The target was an anti-sigma factor antagonist from Bacillota, or possibly one domain of it: MEMEYQVKGPYLIIQVGRELDHHQAEHIRQVLERIGRERDIRNIIFDFTKTTFMDSSGVGMLISRYRDLSMCGGTVCAAGVCPAVEKLFYVSGLHKIIRVYSEVEDVFNGQK

The starting binder was a nanobody, numbered here sequentially rather than by an antibody scheme: EVQLVESGGGLVQAGGSLRLSCVASGITLSDLALAWYRQPPGNERDWVATISGSSALYADSVKGRFTVSRDNAKNTLYLQMNSLEPEDTATYYCWDLENNIWGQGTLVTVSS

This is the structural model for those sequences.
Amino acid sequence: MEMEYQVKGPYLIIQVGRELDHHQAEHIRQVLERIGRERDIRNIIFDFTKTTFMDSSGVGMLISRYRDLSMCGGTVCAAGVCPAVEKLFYVSGLHKIIRVYSEVEDVFNGQK
Amino acid sequence: EVQLVESGGGLVQAGGSLRLSCVASGITLSDLALAWYRQPPGNERDWVATISGSSALYADSVKGRFTVSRDNAKNTLYLQMNSLEPEDTATYYCWDLENNIWGQGTLVTVSS
């Protein structure tokens, strides 16, 4: 079992790497497929606290995860998004469908 | 020089359809995150749709009526607009999100 994710309550927390590019997006997809064989994934928090860059592949991956989870009534949210990445959230429309929190713990405080 | 050029706008009656095109020169669209925006008269630009890879995301106001697609052989982004309403009247822009490049826009007028 790899250590790039953790489970806390009903949430799967994915630590996004320094650059969310094609390679990172594919890695996340593979990890989610592996986890999905063992458990029902309904709520994902993407932790961007270490992330300084995102490209078109990252936008596509986030759209895909949002669509998948919305079909089963689940959620996708993001935490710790820096200004450069936040700009891409805004211009792509992601900010209208993926809630952004300052930090991961804020998701739990807002969901109680 | 990199350019995006929109076309296909015009006057159409409510309930009608239009297909907008955005042709790129100086850049290859195939792997980019691309968006359509629209600016209603006297208002701010609003996000309409984003496509990245095979994934597409739509604003709620156009979901089910509009479809974004691309033809990589023609280096062209499309927006198919069906069941048009007067509220869809706007100048429509295509945007290359990663390189921050806008087209000049094409005007769509929907009459009642």
């Amino acid at each position: 079992m790899e250590m790039e994710y953790q489970v806390k309550g009903p949430y799967l927390i994915i630590q996004v790497g320094r650059e969310l590019d094609h390679h990172q997006a594919e890695h996340i997809r593979q990890v989610l497929e592996r986890i999905g064989r063992e458990r029902d994934i309904r709520n994902i928090i993407f932790d961007f606290t270490k992330t300084t860059f995102m490209d078109s592949s990252g936008v596509g991956m986030l759209i895909s995860r949002y669509r998948d989870l919305s079909m089963c009534g689940g959620t996708v949210c993001a935490a710790g998004v820096c200004p450069a990445v936040e700009k891409l959230f805004y211009v792509s429309g992601l900010h209208k469908i993926i809630r952004v929190y300052s930090e991961v713990e804020d998701v739990f405080n807002g969901q109680k | 020089e990199v350019q995006l050029v929109e076309s296909g706008g015009g006057l159409v009656q409510a309930g009608g359809s239009l297909r907008l095109s955005c042709v790129a020169s100086g850049i290859t669209l195939s792997d980019l995150a691309l968006a359509w925006y629209r600016q209603p008269p006297g208002n701010e630009r609003d996000w309409v749709a984003t496509i990245s890879g095979s994934s597409a995301l739509y604003a709620d106001s156009v979901k089910g009526r509009f479809t974004v697609s691309r033809d990589n052989a023609k280096n062209t982004l499309y927006l198919q607009m069906n069941s048009l309403e007067p509220e869809d009247t706007a100048t429509y822009y295509c945007w290359d999100l990663e390189n921050n490049i806008w087209g000049q826009g094409t005007l769509v007028t929907v009459s009642s």

The site was largely helical. One stretch of the target contributed Ser56, Val59, Gly60, Ile63, Ser64, Tyr66 and Arg67, and another contributed Tyr90, Val91, Ser92, Leu94, Lys96, Ile97 and the loop residue Gly93. The nanobody met it with all three CDR loops and its framework. Its framework Tyr37 hydrogen-bonded to the backbone of target Val91, while framework Trp47 and CDR2 Thr50 bonded to that of target Ser92.

All structures were computed, and every effect on binding was judged from a prediction of the interface rather than measured. Each trial was compared with the parent sequence, meaning the best design up to that point.

## Trial 1: S55N

S55N in CDR2 left predicted binding essentially unchanged. Ser55 had rested against target Ile63 and hydrogen-bonded to Ser64. The longer Asn touched both and bonded to target Arg67 instead, apparently an even trade. The starting design remained the parent sequence.

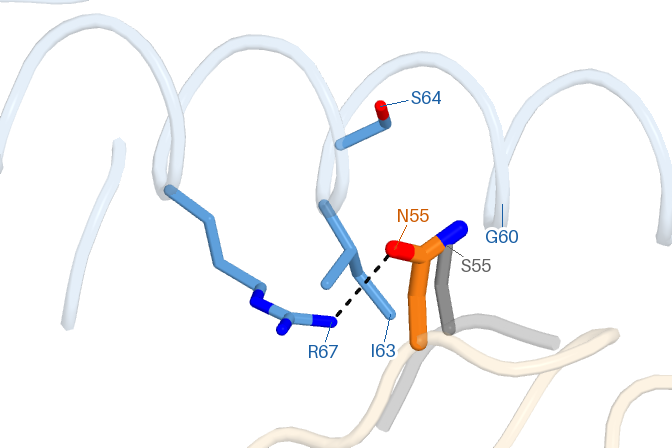
S55N near target Ile63, Ser64 and Arg67, with the old side chain gray, the new one orange and target residues blue. In every panel, a dashed line is a polar contact in that particular model; the description keeps to bonds found in a majority of the models.

## Trial 2: A33L

A33L in CDR1 was predicted to be tolerated, without benefit, and was not kept. Both side chains lay against target Ser56 and Val59, but the backbone hydrogen bond from Ala33 to Ser56 disappeared. Elsewhere, binder Leu57 reached target Gly93, and binder Glu98 no longer sat near the like charge of target Asp55. Gains and losses may have cancelled.

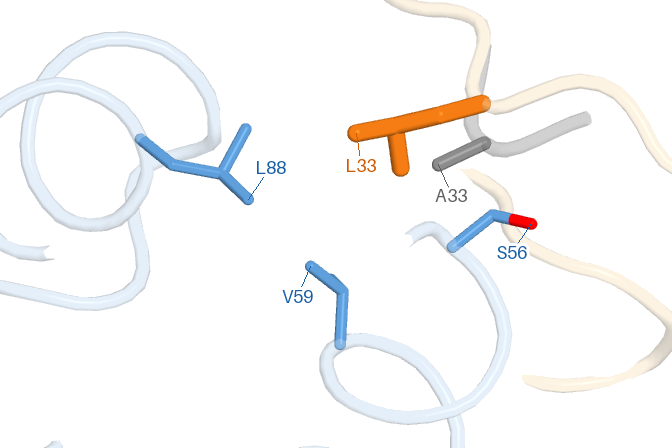
A33L beside target Ser56, Val59 and Leu88.

## Trial 3: E98R

E98R in CDR3 was predicted to impair binding severely and was discarded. Glu98 had hydrogen-bonded to target Ser56 while lying close to the acidic Asp55. A positive charge might have seemed a better match, but the variant could not be placed reliably. The bond accepted by the carboxylate probably mattered more than the repulsion.

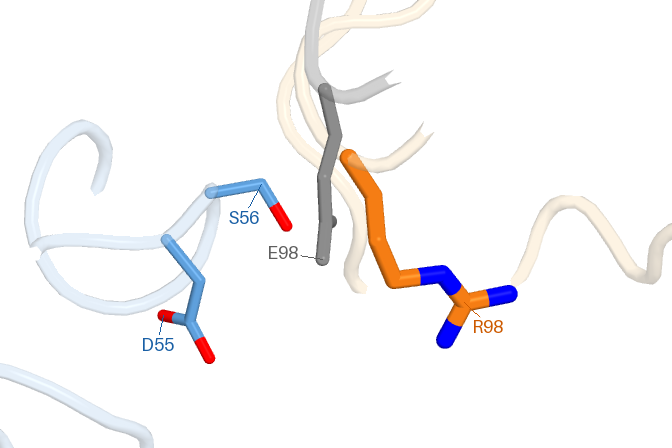
E98R with target Asp55 and Ser56.

## Trial 4: S55N and L57I

Together, the CDR2 replacements S55N and L57I were predicted to improve binding, and the pair entered the parent sequence. Asn55 kept serine's hydrogen bond to target Ser64 and leaned on Arg67 rather than Ile63. Ile57 occupied the same hydrophobic patch as leucine, formed by target Ile63, Tyr66 and Ile97.

Since S55N alone had been neutral, the gain pointed to Ile57 or the combination, perhaps through a better fit of the β-branched side chain. The contacts did not explain it: binder Ala33 and Ser52 actually lost their bonds to target Ser56, and binder Leu97 left Val91.

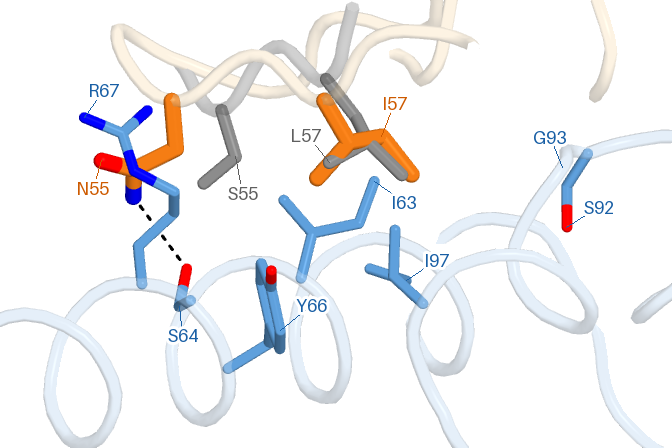
L57I and S55N among target Ile63, Ser64, Tyr66, Arg67 and Ile97.

## Trial 5: A33M and L97K

Predicted binding fell sharply with A33M in CDR1 and L97K in CDR3. In the parent sequence, which was retained, Ala33 touched target Val59 and Leu97 touched Val59 and Leu88. No dependable pose emerged for the variant. Placing a charge against that nonpolar surface was a plausible cost, although the longer Met could also have contributed.

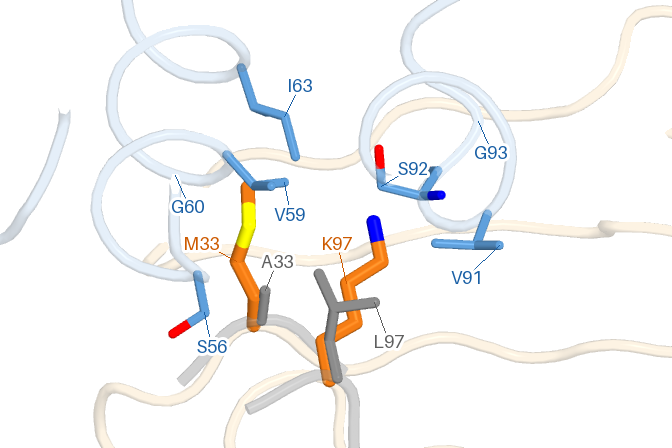
L97K and A33M laid onto the earlier design's pose, near target Val59, Val91 and Ser92.

## Trial 6: S52V and I57M

The CDR2 pair S52V and I57M was predicted to be very damaging and was dropped. Ser52 had only grazed target Gly60 and Ile63, while Ile57 had filled the patch around Tyr66. The nanobody now docked differently, with Val52 against target Gly93 and Met57 against Ser56, Val59, Leu88 and Ser92. These new contacts evidently did not compensate for the original arrangement, though neither replacement could be blamed alone.

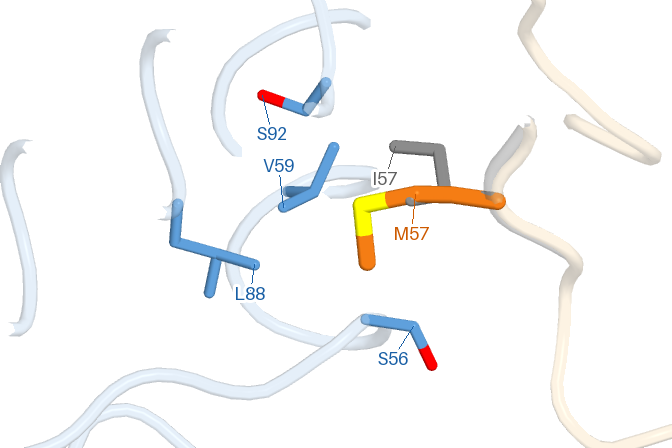
I57M with target Ser56, Val59, Leu88 and Ser92, the old binder laid onto the new pose.

## Trial 7: A33S and L97F

Combining A33S and L97F left predicted binding about the same, so the parent sequence stood. Ser33 traded alanine's contact with target Val59 for a hydrogen bond to the Ser56 backbone. Phe97 kept leucine's contact with Val59 and reached target Val91 and Ser92 in place of Leu88. This nonpolar surface seemed able to accommodate an aromatic ring, at least alongside a small residue 33.

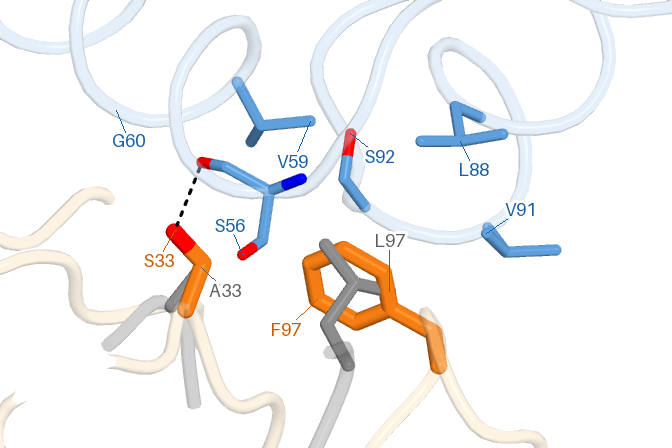
L97F and A33S near target Ser56, Val59, Leu88, Val91 and Ser92.

## Trial 8: T50I

T50I in CDR2 was predicted to impair binding and was not adopted. The Thr50 hydroxyl had bonded to the backbone of target Ser92. Isoleucine, also β-branched but unable to make that bond, lay against target Ile63 in a different pose. Thr50 therefore appeared to help fix the nanobody's orientation.

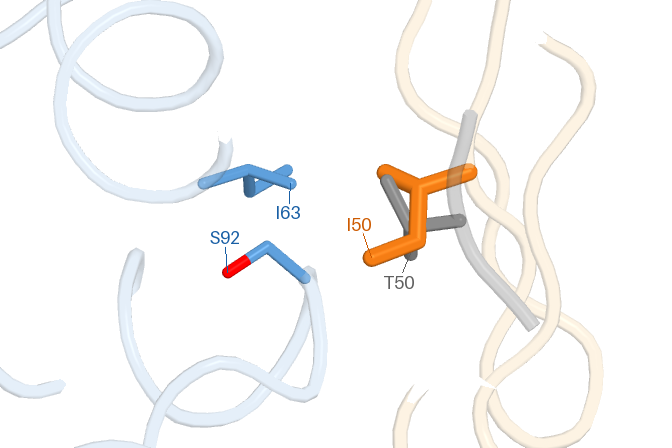
T50I with target Ile63 and Ser92.

## Trial 9: A33P and L97P

With A33P and L97P, predicted binding was greatly reduced, and both were set aside. The original residues had shared contact with target Val59, and Leu97 had also reached Leu88, but the variant's placement was too uncertain to interpret. Proline restricts the backbone and lacks an amide hydrogen, so either loop may have been distorted.

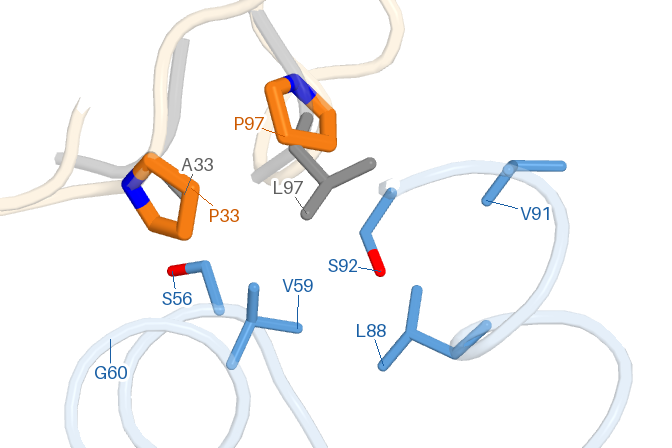
L97P and A33P laid onto the earlier design's pose, near target Val59, Leu88 and Val91.

## Trial 10: T28S and A56P

T28S in CDR1 with A56P in CDR2 was predicted to be highly damaging, leaving the parent sequence unchanged. Thr28 had made no consistent target contact, whereas the backbone of binder Ala56 had hydrogen-bonded to target Arg67. No convincing complex was obtained. Proline's effect on the CDR2 backbone was the likelier cause, but it was not tested separately.

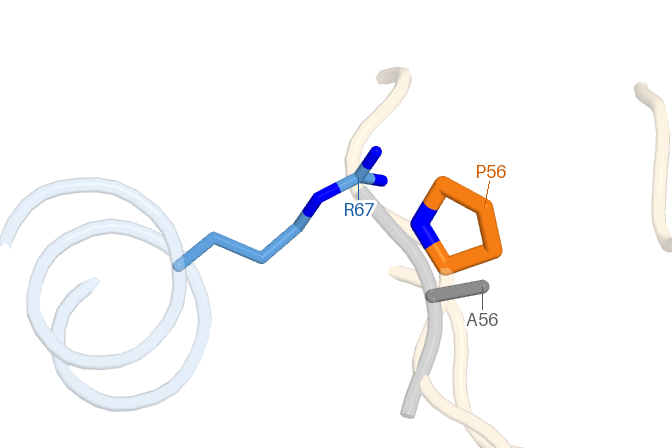
A56P beside target Arg67.

## Trial 11: T50S and N55W

Predicted binding was reduced by T50S and N55W, both in CDR2, and neither was retained. Thr50 and Asn55 had bonded to target Ser92 and Ser64, respectively. In the variant's altered pose, Ser50 merely brushed target Ile63 and Ser92, and Trp55 lay against Val91. Keeping a hydroxyl at position 50 thus did not secure the bond, although the bulky indole might have driven the rearrangement.

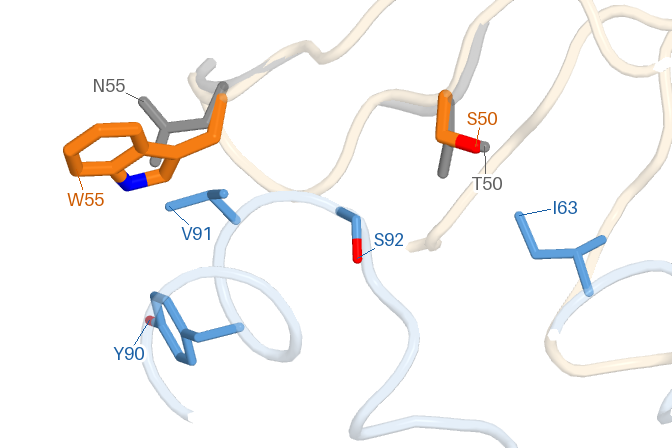
N55W and T50S with target Ile63, Tyr90, Val91 and Ser92, the old binder laid onto the new pose.

## Trial 12: A33I and T50G

A33I and T50G were together predicted to impair binding heavily and were rejected. The variant had no well-defined position on the target. Glycine removed the side chain that had bonded to target Ser92, while isoleucine added branching where Ala33 had met Val59. Either could have upset the fit.

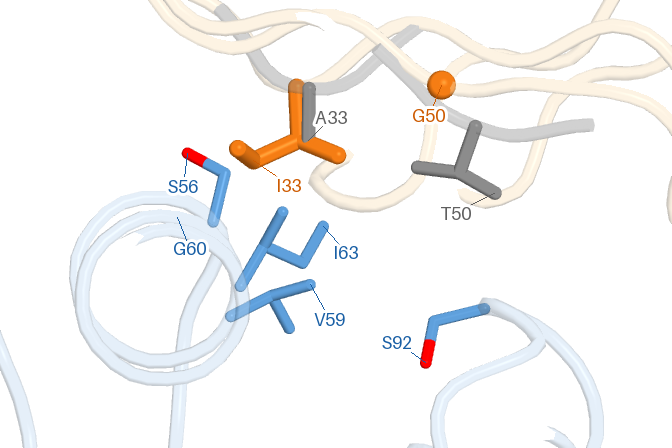
A33I and T50G near target Val59, Ile63 and Ser92.

## Trial 13: A33Q and T50I

A large loss in predicted binding followed A33Q with T50I, and the parent sequence was kept. Isoleucine again could not supply threonine's bond to target Ser92, and this time no trustworthy pose was found. T50I alone had been less harmful, suggesting that a long polar Gln in place of Ala33, beside target Val59, added to the damage.

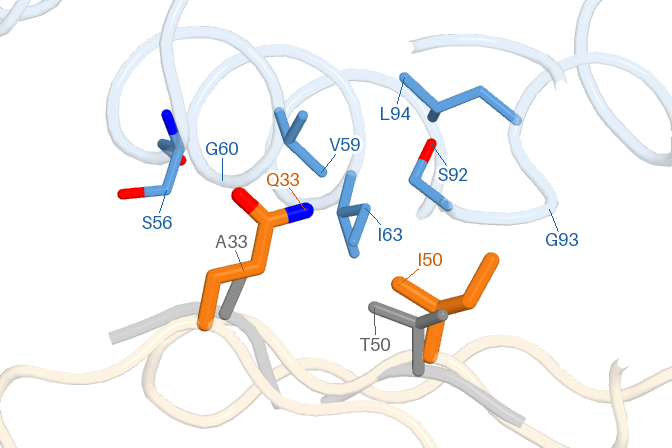
A33Q and T50I laid onto the earlier design's pose, near target Val59, Ile63 and Ser92.

## Trial 14: S52T and A56G

The CDR2 replacements S52T and A56G were predicted to be strongly damaging and went no further. Ser52 had lightly touched target Gly60 and Ile63, and the Ala56 backbone had bonded to Arg67. The variant's docking was unresolved. Threonine might have crowded the target helix, or glycine might have loosened the loop.

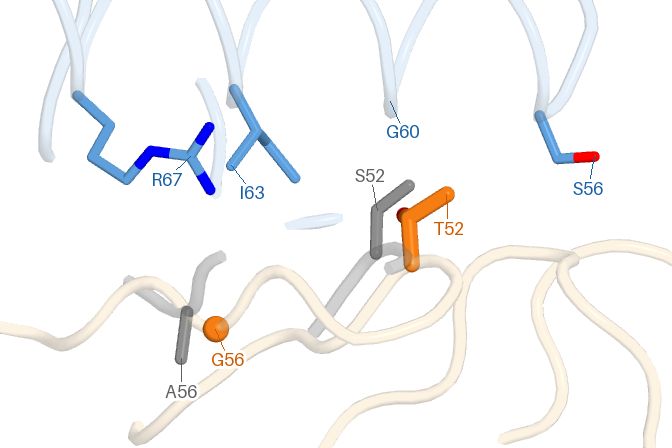
S52T and A56G with target Gly60, Ile63 and Arg67.

## Trial 15: L32K and A33L

Changing CDR1 with L32K and A33L was predicted to be advantageous, and this variant became the parent sequence. Neither Leu32 nor Lys32 contacted the target consistently. Leu33 extended alanine's contact with target Val59 to include Ser56, and binder Leu97 regained Val91.

Fuller packing was a reasonable explanation. However, A33L alone had been neutral in the starting design, so the benefit may have depended on Lys32 or on the CDR2 replacements already present.

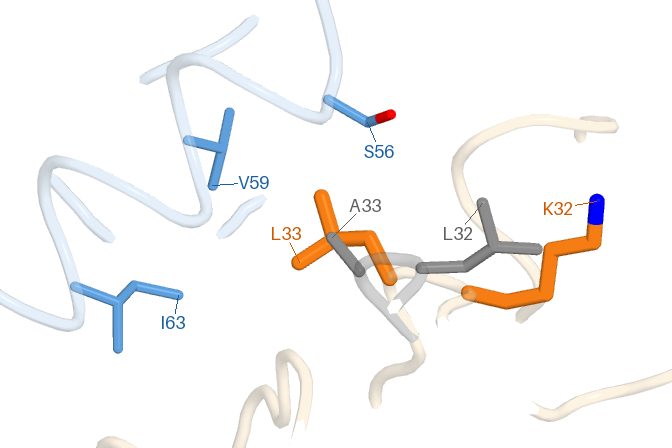
A33L and L32K with target Ser56, Val59 and Ile63.

## Trial 16: Y58R and L97A

Y58R in CDR2 and L97A in CDR3 were predicted to impair binding and were not carried forward. Tyr58 had lacked any stable target contact, while Leu97 now lay against target Val91 and Ser92. The variant bound in another orientation in the model, with Arg58 skimming target Ser56 and Ala97 touching target Ile97. Lost hydrophobic bulk could explain this, though the added charge could not be ruled out.

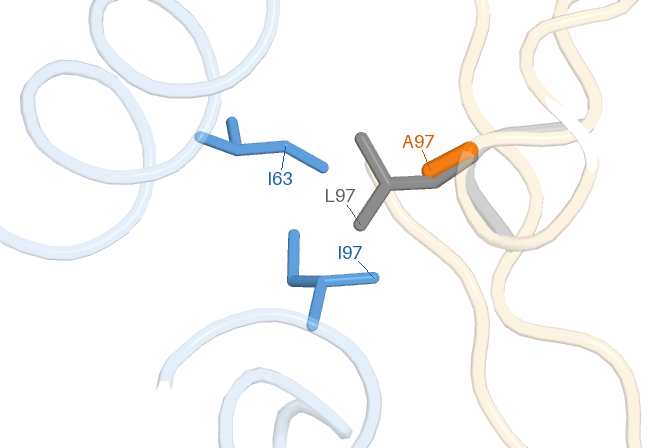
L97A with target Ile63 and Ile97, the old binder laid onto the new pose.

## Trial 17: N99D

Predicted binding was improved by N99D in CDR3, which joined the parent sequence. Neither Asn99 nor Asp99 made lasting contact with the target, so the contacts offered no explanation. An indirect effect on loop shape or electrostatics was possible.

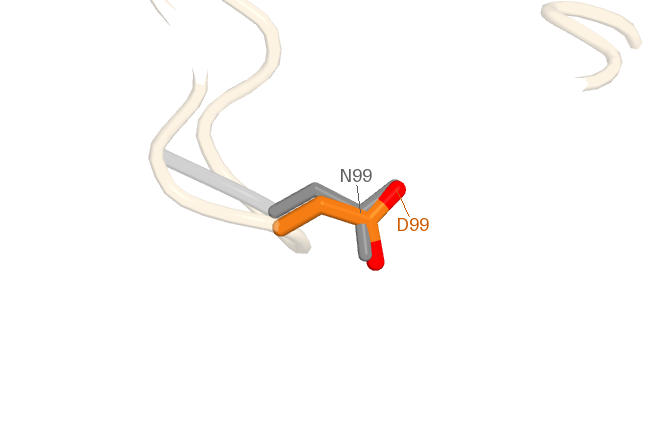
N99D, with no target residue close enough to be drawn.

## Trial 18: E98R

E98R, applied to the updated parent sequence, was predicted to be severely damaging and was discarded. Glu98 had both rested against and hydrogen-bonded to target Ser56, which Arg98 scarcely reached. The pose shifted, and binder Leu97 lost target Val91. As in trial 3, arginine seemed unable to take over from the shorter, hydrogen-bond-accepting glutamate.

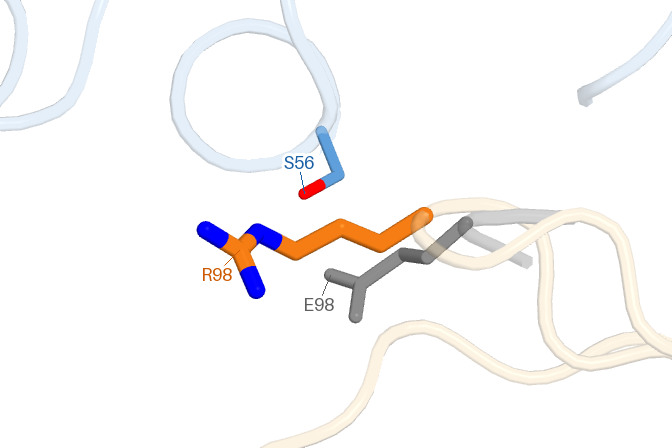
E98R beside target Ser56.

The best design came from trial 17 and carried L32K, A33L, S55N, L57I and N99D: EVQLVESGGGLVQAGGSLRLSCVASGITLSDKLLAWYRQPPGNERDWVATISGSNAIYADSVKGRFTVSRDNAKNTLYLQMNSLEPEDTATYYCWDLEDNIWGQGTLVTVSS

Its predicted binding was greatly improved over the start, although the modelled interface was only moderately confident.

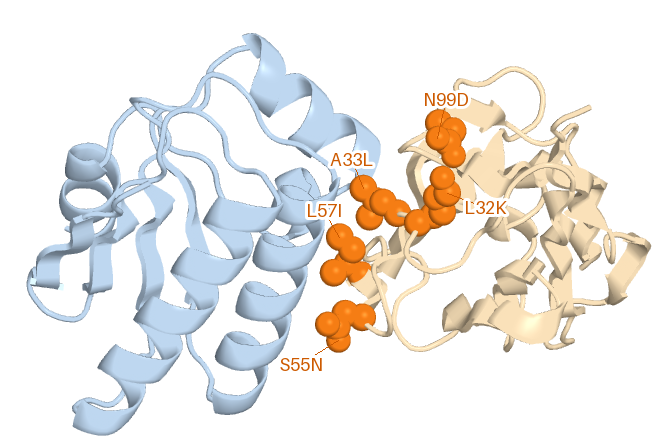
The final complex, with the target pale blue, the binder pale orange and side chains that differ from the start as orange spheres.

Overall, the predictions favored hydrophobic contacts held in register by hydrogen bonds. Binder Tyr37, Trp47 and Thr50 bonded to the backbone of target Val91 and Ser92, and Trp95 lay against Val91. Of these only Thr50 was varied, and every variant lacking it did worse. Glu98 was preferred to arginine opposite target Ser56. In CDR2, a small polar residue at 55 suited target Ser64, the Ala56 backbone engaged Arg67, and Ile57 suited the patch of target Ile63, Tyr66 and Ile97.

The surface around target Val59 and Val91 favored Leu at binder position 33 and a sizeable hydrophobic residue at 97, either Leu or, as tested with Ser33, Phe. Lys32 and Asp99 were worth retaining despite having no clear contact role. The clearest things to avoid were Arg98 and Ile50. On the weaker evidence of paired replacements, the predictions also disfavored proline in the contacting loops, a charged or tiny residue at 97, a bulky one at 55, and changes to Ser52 or Ala56.